# Editing a nanobody against a bacterial virulence factor domain-containing protein

The starting design is a 114-residue nanobody (VHH) that meets its target, a bacterial virulence factor domain-containing protein, with all three CDR loops. Every structure and binding outcome here comes from computation, not experiment.

Target sequence, possibly one domain of the protein: MTSRQGRSRNRRSRSELVVIYWRDIPAQVTARFGEEKMAVTLHRRFQAAIDRAAMVAGKKTYDEYISEWRRTSRPCQGNVEEEARRAAARLEQEYPSDRVRAIASNGGFEESASEEGTS

Starting nanobody: QVQLQESGGGLVQAGGSLRLSCAASGSDFSNAFMGWYRQAPGKQREFVAISRRSSIEYAGSVKGRFTISRDNAKNTVYLQMNSLEPEDTAVYYCNVHQYIDDYWGQGTQVTVSA

Structure prediction before any mutation:
């Protein structure tokens, strides 16, 4: 047996970046590579928005609420800690409070320009 | 690391009361669902009660007899069980659900004798 430990963790591709959403509202980012991972929970305004969205949508029972969680993933490169923190910072920037509040007021779904145009 | 520790189980006569506690550690659970399930021998685990913020749900079989509460400063959820019946005999499990993660305690035995 050769004593090769930990040397394969930093390969250029194969890291995964996961974002956890409640409908269209992000809550947490996780970057992982093999057994190495880093999770970053977004600012508390996101959870407050999810709570409001659930109330607006009438998703108040345990089963109704938890059924709306979803995950997305994409490949990423680099250190898992750096990638997770960078992705979280980007989401914080992309979702300012007014955007998050609007999504929450619409039951957790972000309105699109085409939806507004058809009404 | 998330850890859940149940306590407060034991043997009690029918009509009696017990209070279960579940202390959670390893994360901030103030926004998580925290609750209780139970499993009698030979049966599937069944829902008892769950709480998150002001939202509370009970199984129909325990409404009016059991009360769930929590102390977020201590990351602890409680189950006050009154008017216990022999049919309430089971292992009671603490459950914490946060985002997509689901955590379970090892259980505490509640035995209600006639």
């Amino acid at each position: 047996m050769t004593s090769r430990q930990g040397r394969s963790r930093n390969r250029r591709s194969r890291s995964e970046l996961v974002v956890i959403y409640w409908r269209d509202i992000p809550a947490q980012v996780t970057a992982r590579f093999g057994e190495e991972k880093m999770a970053v929970t977004l600012h508390r305004r996101f959870q407050a928005a999810i709570d409001r969205a659930a109330m607006v949508a009438g998703k108040k029972t345990y089963d109704e609420y938890i059924s709306e969680w979803r995950r997305t993933s994409r490949p990423c490169q680099g250190n898992v800690e750096e990638e997770a923190r960078r992705a979280a910072a980007r989401l914080e920037q992309e979702y300012p409070s007014d955007r998050v509040r609007a999504i929450a007021s619409n039951g957790g779904f972000e309105e699109s320009a085409s939806e507004e145009g058809t009404s | 690391q998330v850890q859940l520790q149940e306590s407060g189980g034991g043997l009690v006569q029918a009509g009696g009361s017990l209070r279960l506690s579940c202390a959670a550690s390893g994360s901030d659970f103030s926004n998580a669902f925290m609750g209780w399930y139970r499993q009698a021998p030979g049966k599937q685990r069944e829902f008892v009660a769950i709480s998150r913020r002001s939202s509370i749900e009970y199984a129909g079989s325990v409404k009016g007899r059991f009360t769930i509460s929590r102390d977020n400063a201590k990351n602890t959820v409680y189950l006050q069980m009154n008017s216990l019946e022999p049919e309430d005999t089971a292992v009671y499990y603490c459950n914490v659900h946060q985002y997509i993660d689901d955590y379970w305690g090892q259980g505490t035995q509640v035995t209600v004798s006639a």

Numbering runs sequentially along each chain, not by an antibody scheme.

In CDR1, N31 rests against target Q47, and F33 lies across the helical target residues Y62, Y65 and I66. In CDR2, I50 touches target Y62, R52 and R53 form salt bridges with target D51, and E57 leans on target T61 while hydrogen bonding to the Y62 backbone.

In CDR3, H97 hydrogen bonds to target Y62 and sits against it and I66. Y99 and I100 reach the target's strands: both meet I20 and W69, and Y99 also covers A27 and Q28.

Each step edits the baseline, the best design so far, and is compared with it. Edited residues always belong to the nanobody.

## Step 1: F33L/R52N

F33L/R52N makes predicted binding much weaker. Leucine replaces the ring lying on target Y62, Y65 and I66, and neutral asparagine cannot form a salt bridge with target D51. The variant has no reliable modelled placement, and either edit could be responsible. The starting design remains the baseline.

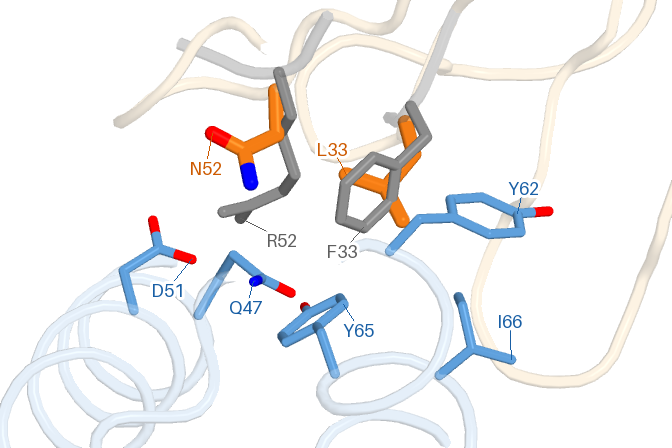
F33L/R52N near target D51, Y62, Y65 and I66, with old side chains gray, new ones orange and target residues blue. The close-ups each come from a single predicted structure, whose polar contacts are dashed; a bond that most other predictions lack is treated as absent in the text.

## Step 2: H97A/Y99M

For H97A/Y99M, the predicted effect is strongly negative. Alanine cannot supply the histidine's hydrogen bond to target Y62, while methionine puts a flexible chain where a ring met target I20, A27, Q28 and W69. No dependable complex emerges to separate the two effects, and both edits are dropped.

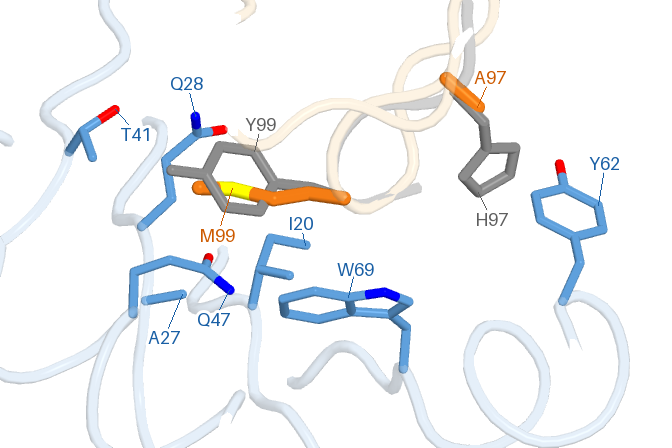
H97A/Y99M with target I20, A27, Q28, Y62 and W69.

## Step 3: R53G/H97A

With R53G/H97A, predicted binding is far weaker. Glycine removes a side chain paired with target D51, and alanine strips away the ring beside target Y62 and I66. The binding position becomes uncertain and the pair is discarded. H97A is shared with step 2, which makes it a suspect without isolating it.

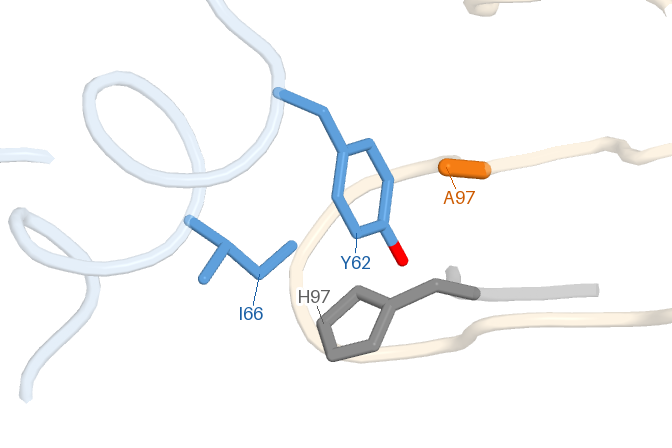
H97A beside target Y62 and I66.

## Step 4: E57M

E57M has a large negative predicted effect. The glutamate rests on target T61 and hydrogen bonds to the backbone of Y62. Methionine has similar reach but is a poor hydrogen-bond partner, so the polar contact probably matters more than bulk. The variant cannot be placed reliably, and E57 stays.

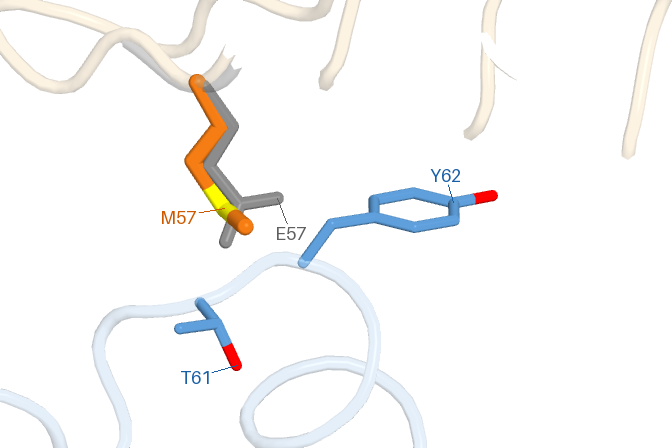
E57M, laid onto the earlier design's pose, near target T61 and Y62.

## Step 5: R52Q

Predicted binding is much weaker with R52Q. Glutamine is polar, but shorter than arginine and uncharged, so it cannot keep the salt bridge to target D51. No clear arrangement of the complex results, suggesting that polarity alone is not enough here. The baseline keeps R52.

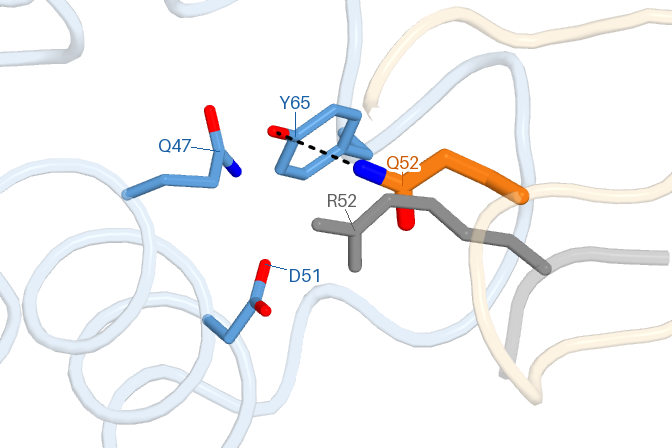
R52Q with target Q47, D51 and Y65.

## Step 6: F33I

F33I leaves predicted binding weaker. Isoleucine is still hydrophobic, but its short, branched shape probably cannot cover target Y62, Y65 and I66 as the flat phenyl ring does. Its own contacts are unresolved because the modelled placement is doubtful, and the edit is dropped.

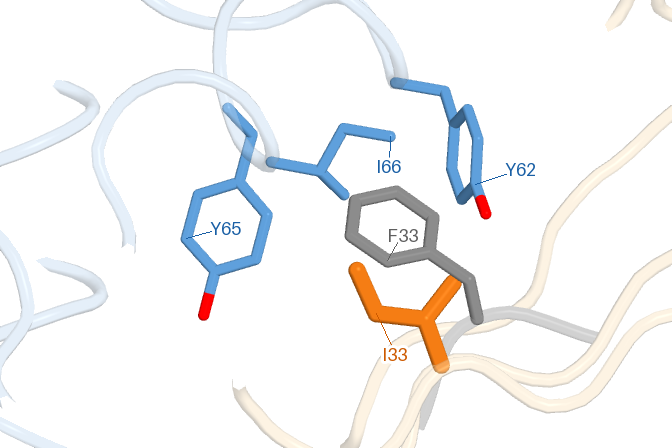
F33I facing target Y62, Y65 and I66.

## Step 7: Y99E

The predicted effect of Y99E is strongly negative. The tyrosine lies against a largely nonpolar patch made of target I20, A27, Q28 and W69. Glutamate offers less surface and a charge that would be costly to bury, which may explain why no settled complex appears. Y99 is retained.

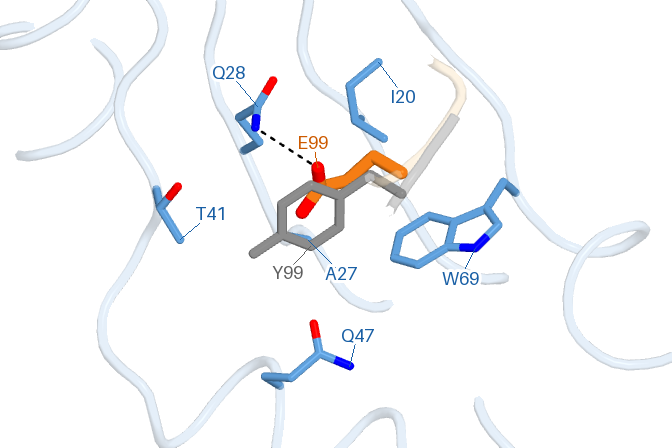
Y99E among target I20, A27, Q28 and W69.

## Step 8: I50Y/R52I

I50Y/R52I gives far weaker predicted binding. A larger ring replaces the isoleucine touching target Y62, and a hydrocarbon replaces the arginine paired with target D51. Crowding is possible, but the lost salt bridge could suffice, as step 5 suggests. The pose is unresolved and neither edit is kept.

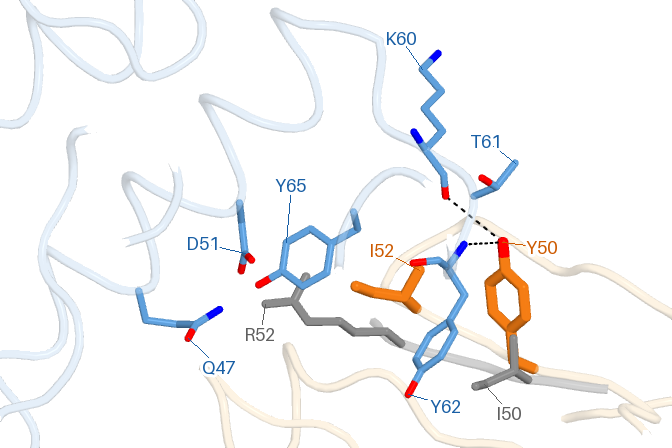
I50Y/R52I near target D51, Y62 and Y65.

## Step 9: R52K

R52K makes predicted binding much weaker. Lysine keeps the positive charge that faces target D51, yet the nanobody no longer has a dependable position. The site seems to need more than charge, perhaps arginine's longer reach and flat, hydrogen-bonding guanidinium group. The baseline is unchanged.

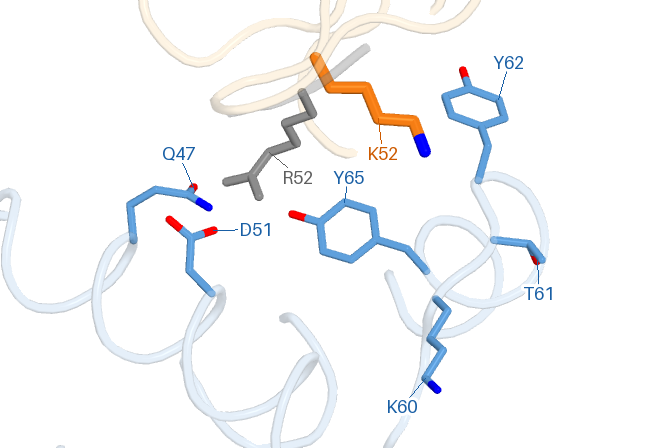
R52K with target Q47, D51, Y62 and Y65.

## Step 10: R52W/Y99H

For R52W/Y99H, the predicted effect is large and negative. Tryptophan brings bulk but no charge to pair with target D51, and histidine offers target I20 and W69 a smaller, more polar ring. With no trustworthy pose and R52 changed too, histidine cannot be judged separately. Both edits are set aside.

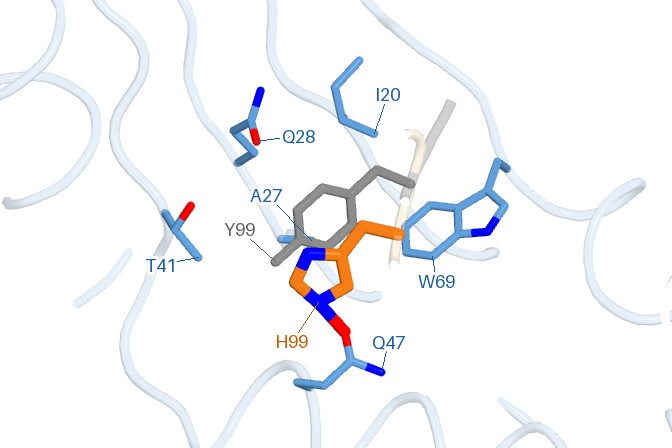
Y99H beside target I20, A27, Q28 and W69.

## Step 11: Y99P

Under Y99P, predicted binding is far weaker. Proline removes the ring covering target I20, A27, Q28 and W69, and it also restricts the CDR3 backbone. The placement turns uncertain. Loss of the ring is a plausible cause shared with step 7, and the tyrosine stays.

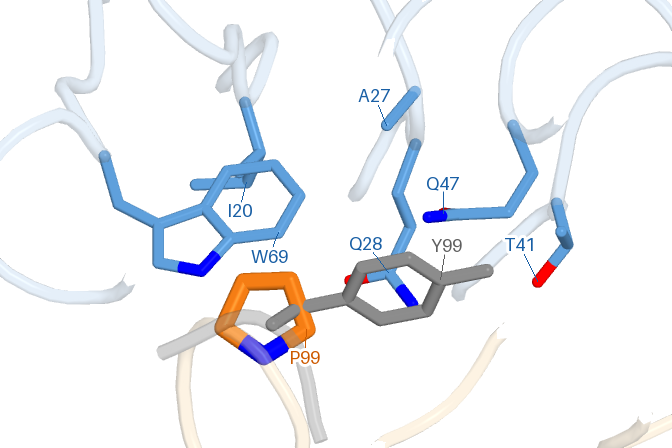
Y99P near target I20, A27, Q28 and W69.

## Step 12: F33H/Y99M

F33H/Y99M has a strongly negative predicted effect. It alters the ring on the target's Y62 helix and the ring on its strands together. Histidine is more polar than phenylalanine and methionine lacks an aromatic face, so either could spoil the fit. No convincing complex is modelled, and the pair is dropped.

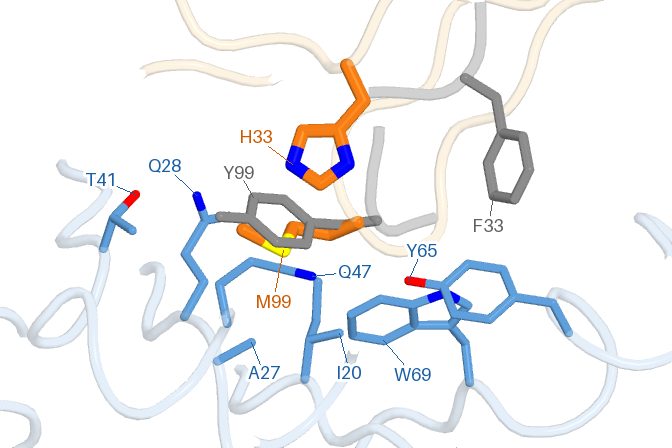
F33H/Y99M with target I20, A27, Q28, Y65 and W69.

## Step 13: R52L/N95V

Predicted binding is weaker with R52L/N95V. Leucine cannot form the salt bridge to target D51, while valine replaces a CDR3 asparagine that only grazes target Y62. The pose is unreliable, so the contacts do not explain why the drop is smaller than with other R52 edits. The starting design is still the baseline.

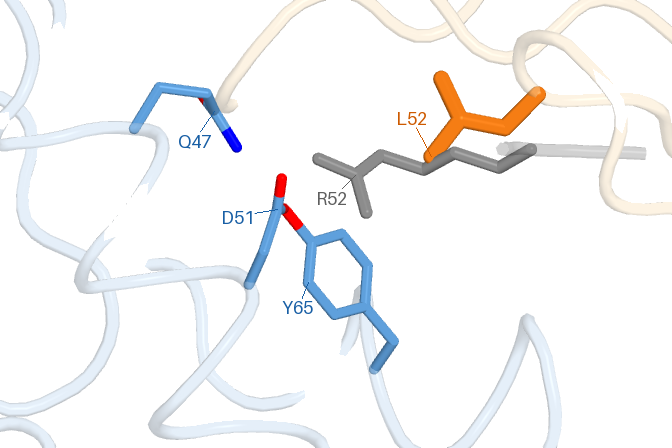
R52L beside target Q47, D51 and Y65.

## Step 14: R53K/N95M

R53K/N95M makes predicted binding much stronger. K53 keeps the salt bridge to target D51, so this position accommodates lysine where position 52 does not. M95 settles against target Y62, which the asparagine hardly reached, and a longer nonpolar chain plausibly suits that ring. Neither edit is tested alone, so the gain belongs to the pair, which enters the baseline.

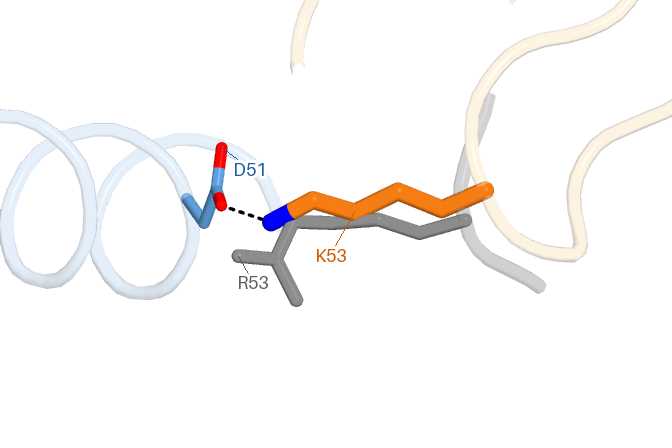
R53K with target D51.

## Step 15: S55I

Added to R53K/N95M, S55I has a positive predicted effect. The CDR2 serine only brushes target K60, whereas isoleucine lies against K60, T61 and Y65. Its larger hydrocarbon surface probably suits the tyrosine ring and the nonpolar parts of the two loop residues. Although M95 loses its contact with target Y62, S55I is carried forward.

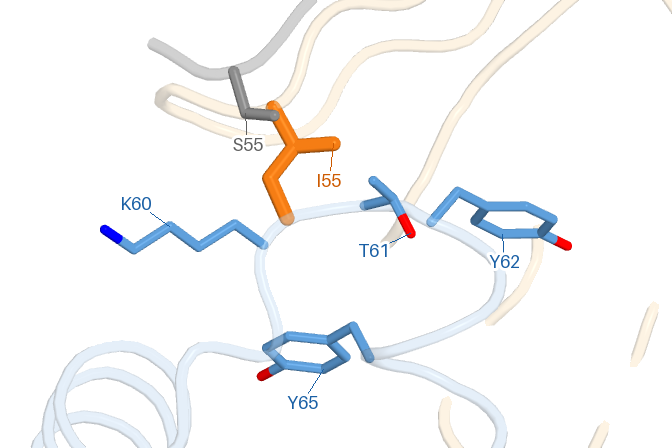
S55I among target K60, T61, Y62 and Y65.

## Step 16: F33N

Against the R53K/S55I/N95M baseline, F33N gives much weaker predicted binding. Small, polar asparagine is unlikely to replace the ring's coverage of target Y62, Y65 and I66, and the complex loses its well-defined pose. F33 is kept.

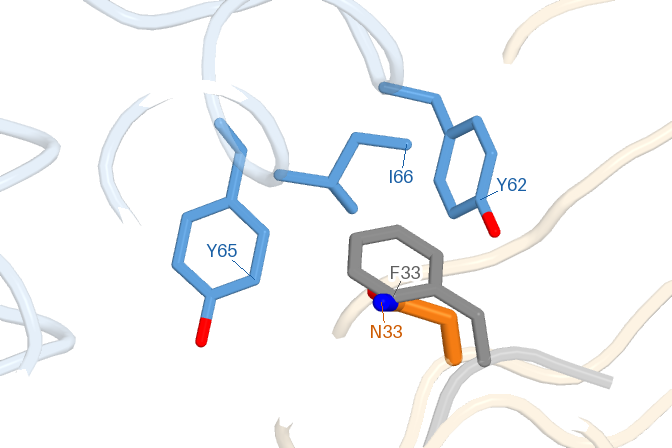
F33N facing target Y62, Y65 and I66.

## Step 17: F33Y/I50S

The predicted effect of F33Y/I50S is strongly negative. Y33 still meets target Y62 but not Y65 or I66, and S50 has no consistent contact where isoleucine touched Y62.

The changes spread. I55 leaves target T61 and Y65, and a baseline hydrogen bond from the Y99 backbone to target W69 disappears. R52 gains a hydrogen bond to target Y65 and I100 reaches target R70, evidently without compensating. The added hydroxyl, the smaller residue at 50 or both may shift the fit. Neither edit is kept.

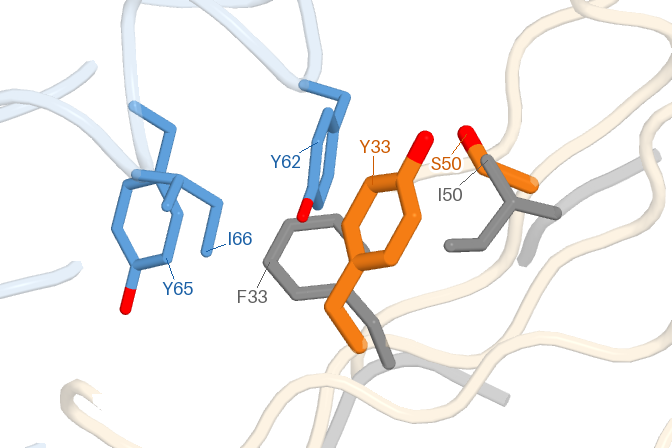
F33Y/I50S with target Y62, Y65 and I66.

## The resulting design

The best design overall is R53K/S55I/N95M, with much stronger predicted binding than the start and a confidently modelled interface.

Final nanobody: QVQLQESGGGLVQAGGSLRLSCAASGSDFSNAFMGWYRQAPGKQREFVAISRKSIIEYAGSVKGRFTISRDNAKNTVYLQMNSLEPEDTAVYYCMVHQYIDDYWGQGTQVTVSA

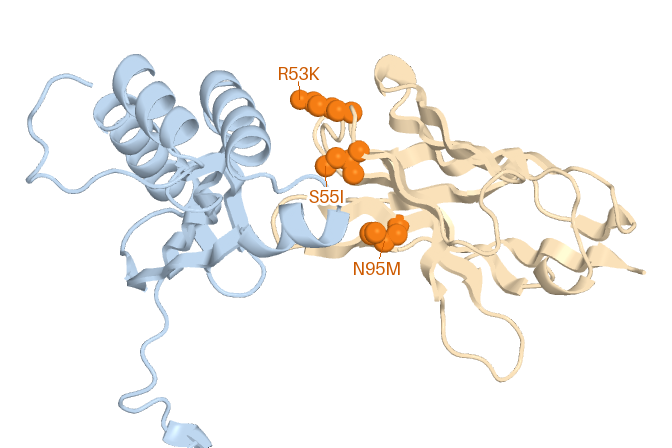
The whole final complex, with the target pale blue, the nanobody pale orange and side chains that differ from the start as orange spheres.

## What the target wants from a binder

On the helical patch of target Y62, Y65 and I66, the predictions favor phenylalanine at nanobody position 33, supported by I50 and H97, although those two are only edited in pairs. On the strands, they favor tyrosine at 99 against target I20, A27, Q28 and W69. Its unedited neighbor I100 meets target I20, W69 and R71.

At target D51, they favor arginine specifically at 52, with lysine or arginine at 53. Around target K60, T61 and Y62, they favor glutamate at 57 for its bond to the target backbone and a nonpolar isoleucine at 55. Methionine at 95 belongs to the favored combination, but its own role is unclear because its contact does not persist.

The predictions argue against giving up the rings at 33 and 99, replacing R52 even with lysine, or making 57 nonpolar. Both predicted gains keep those anchors and involve putting a larger nonpolar side chain where a small polar one scarcely reaches the target.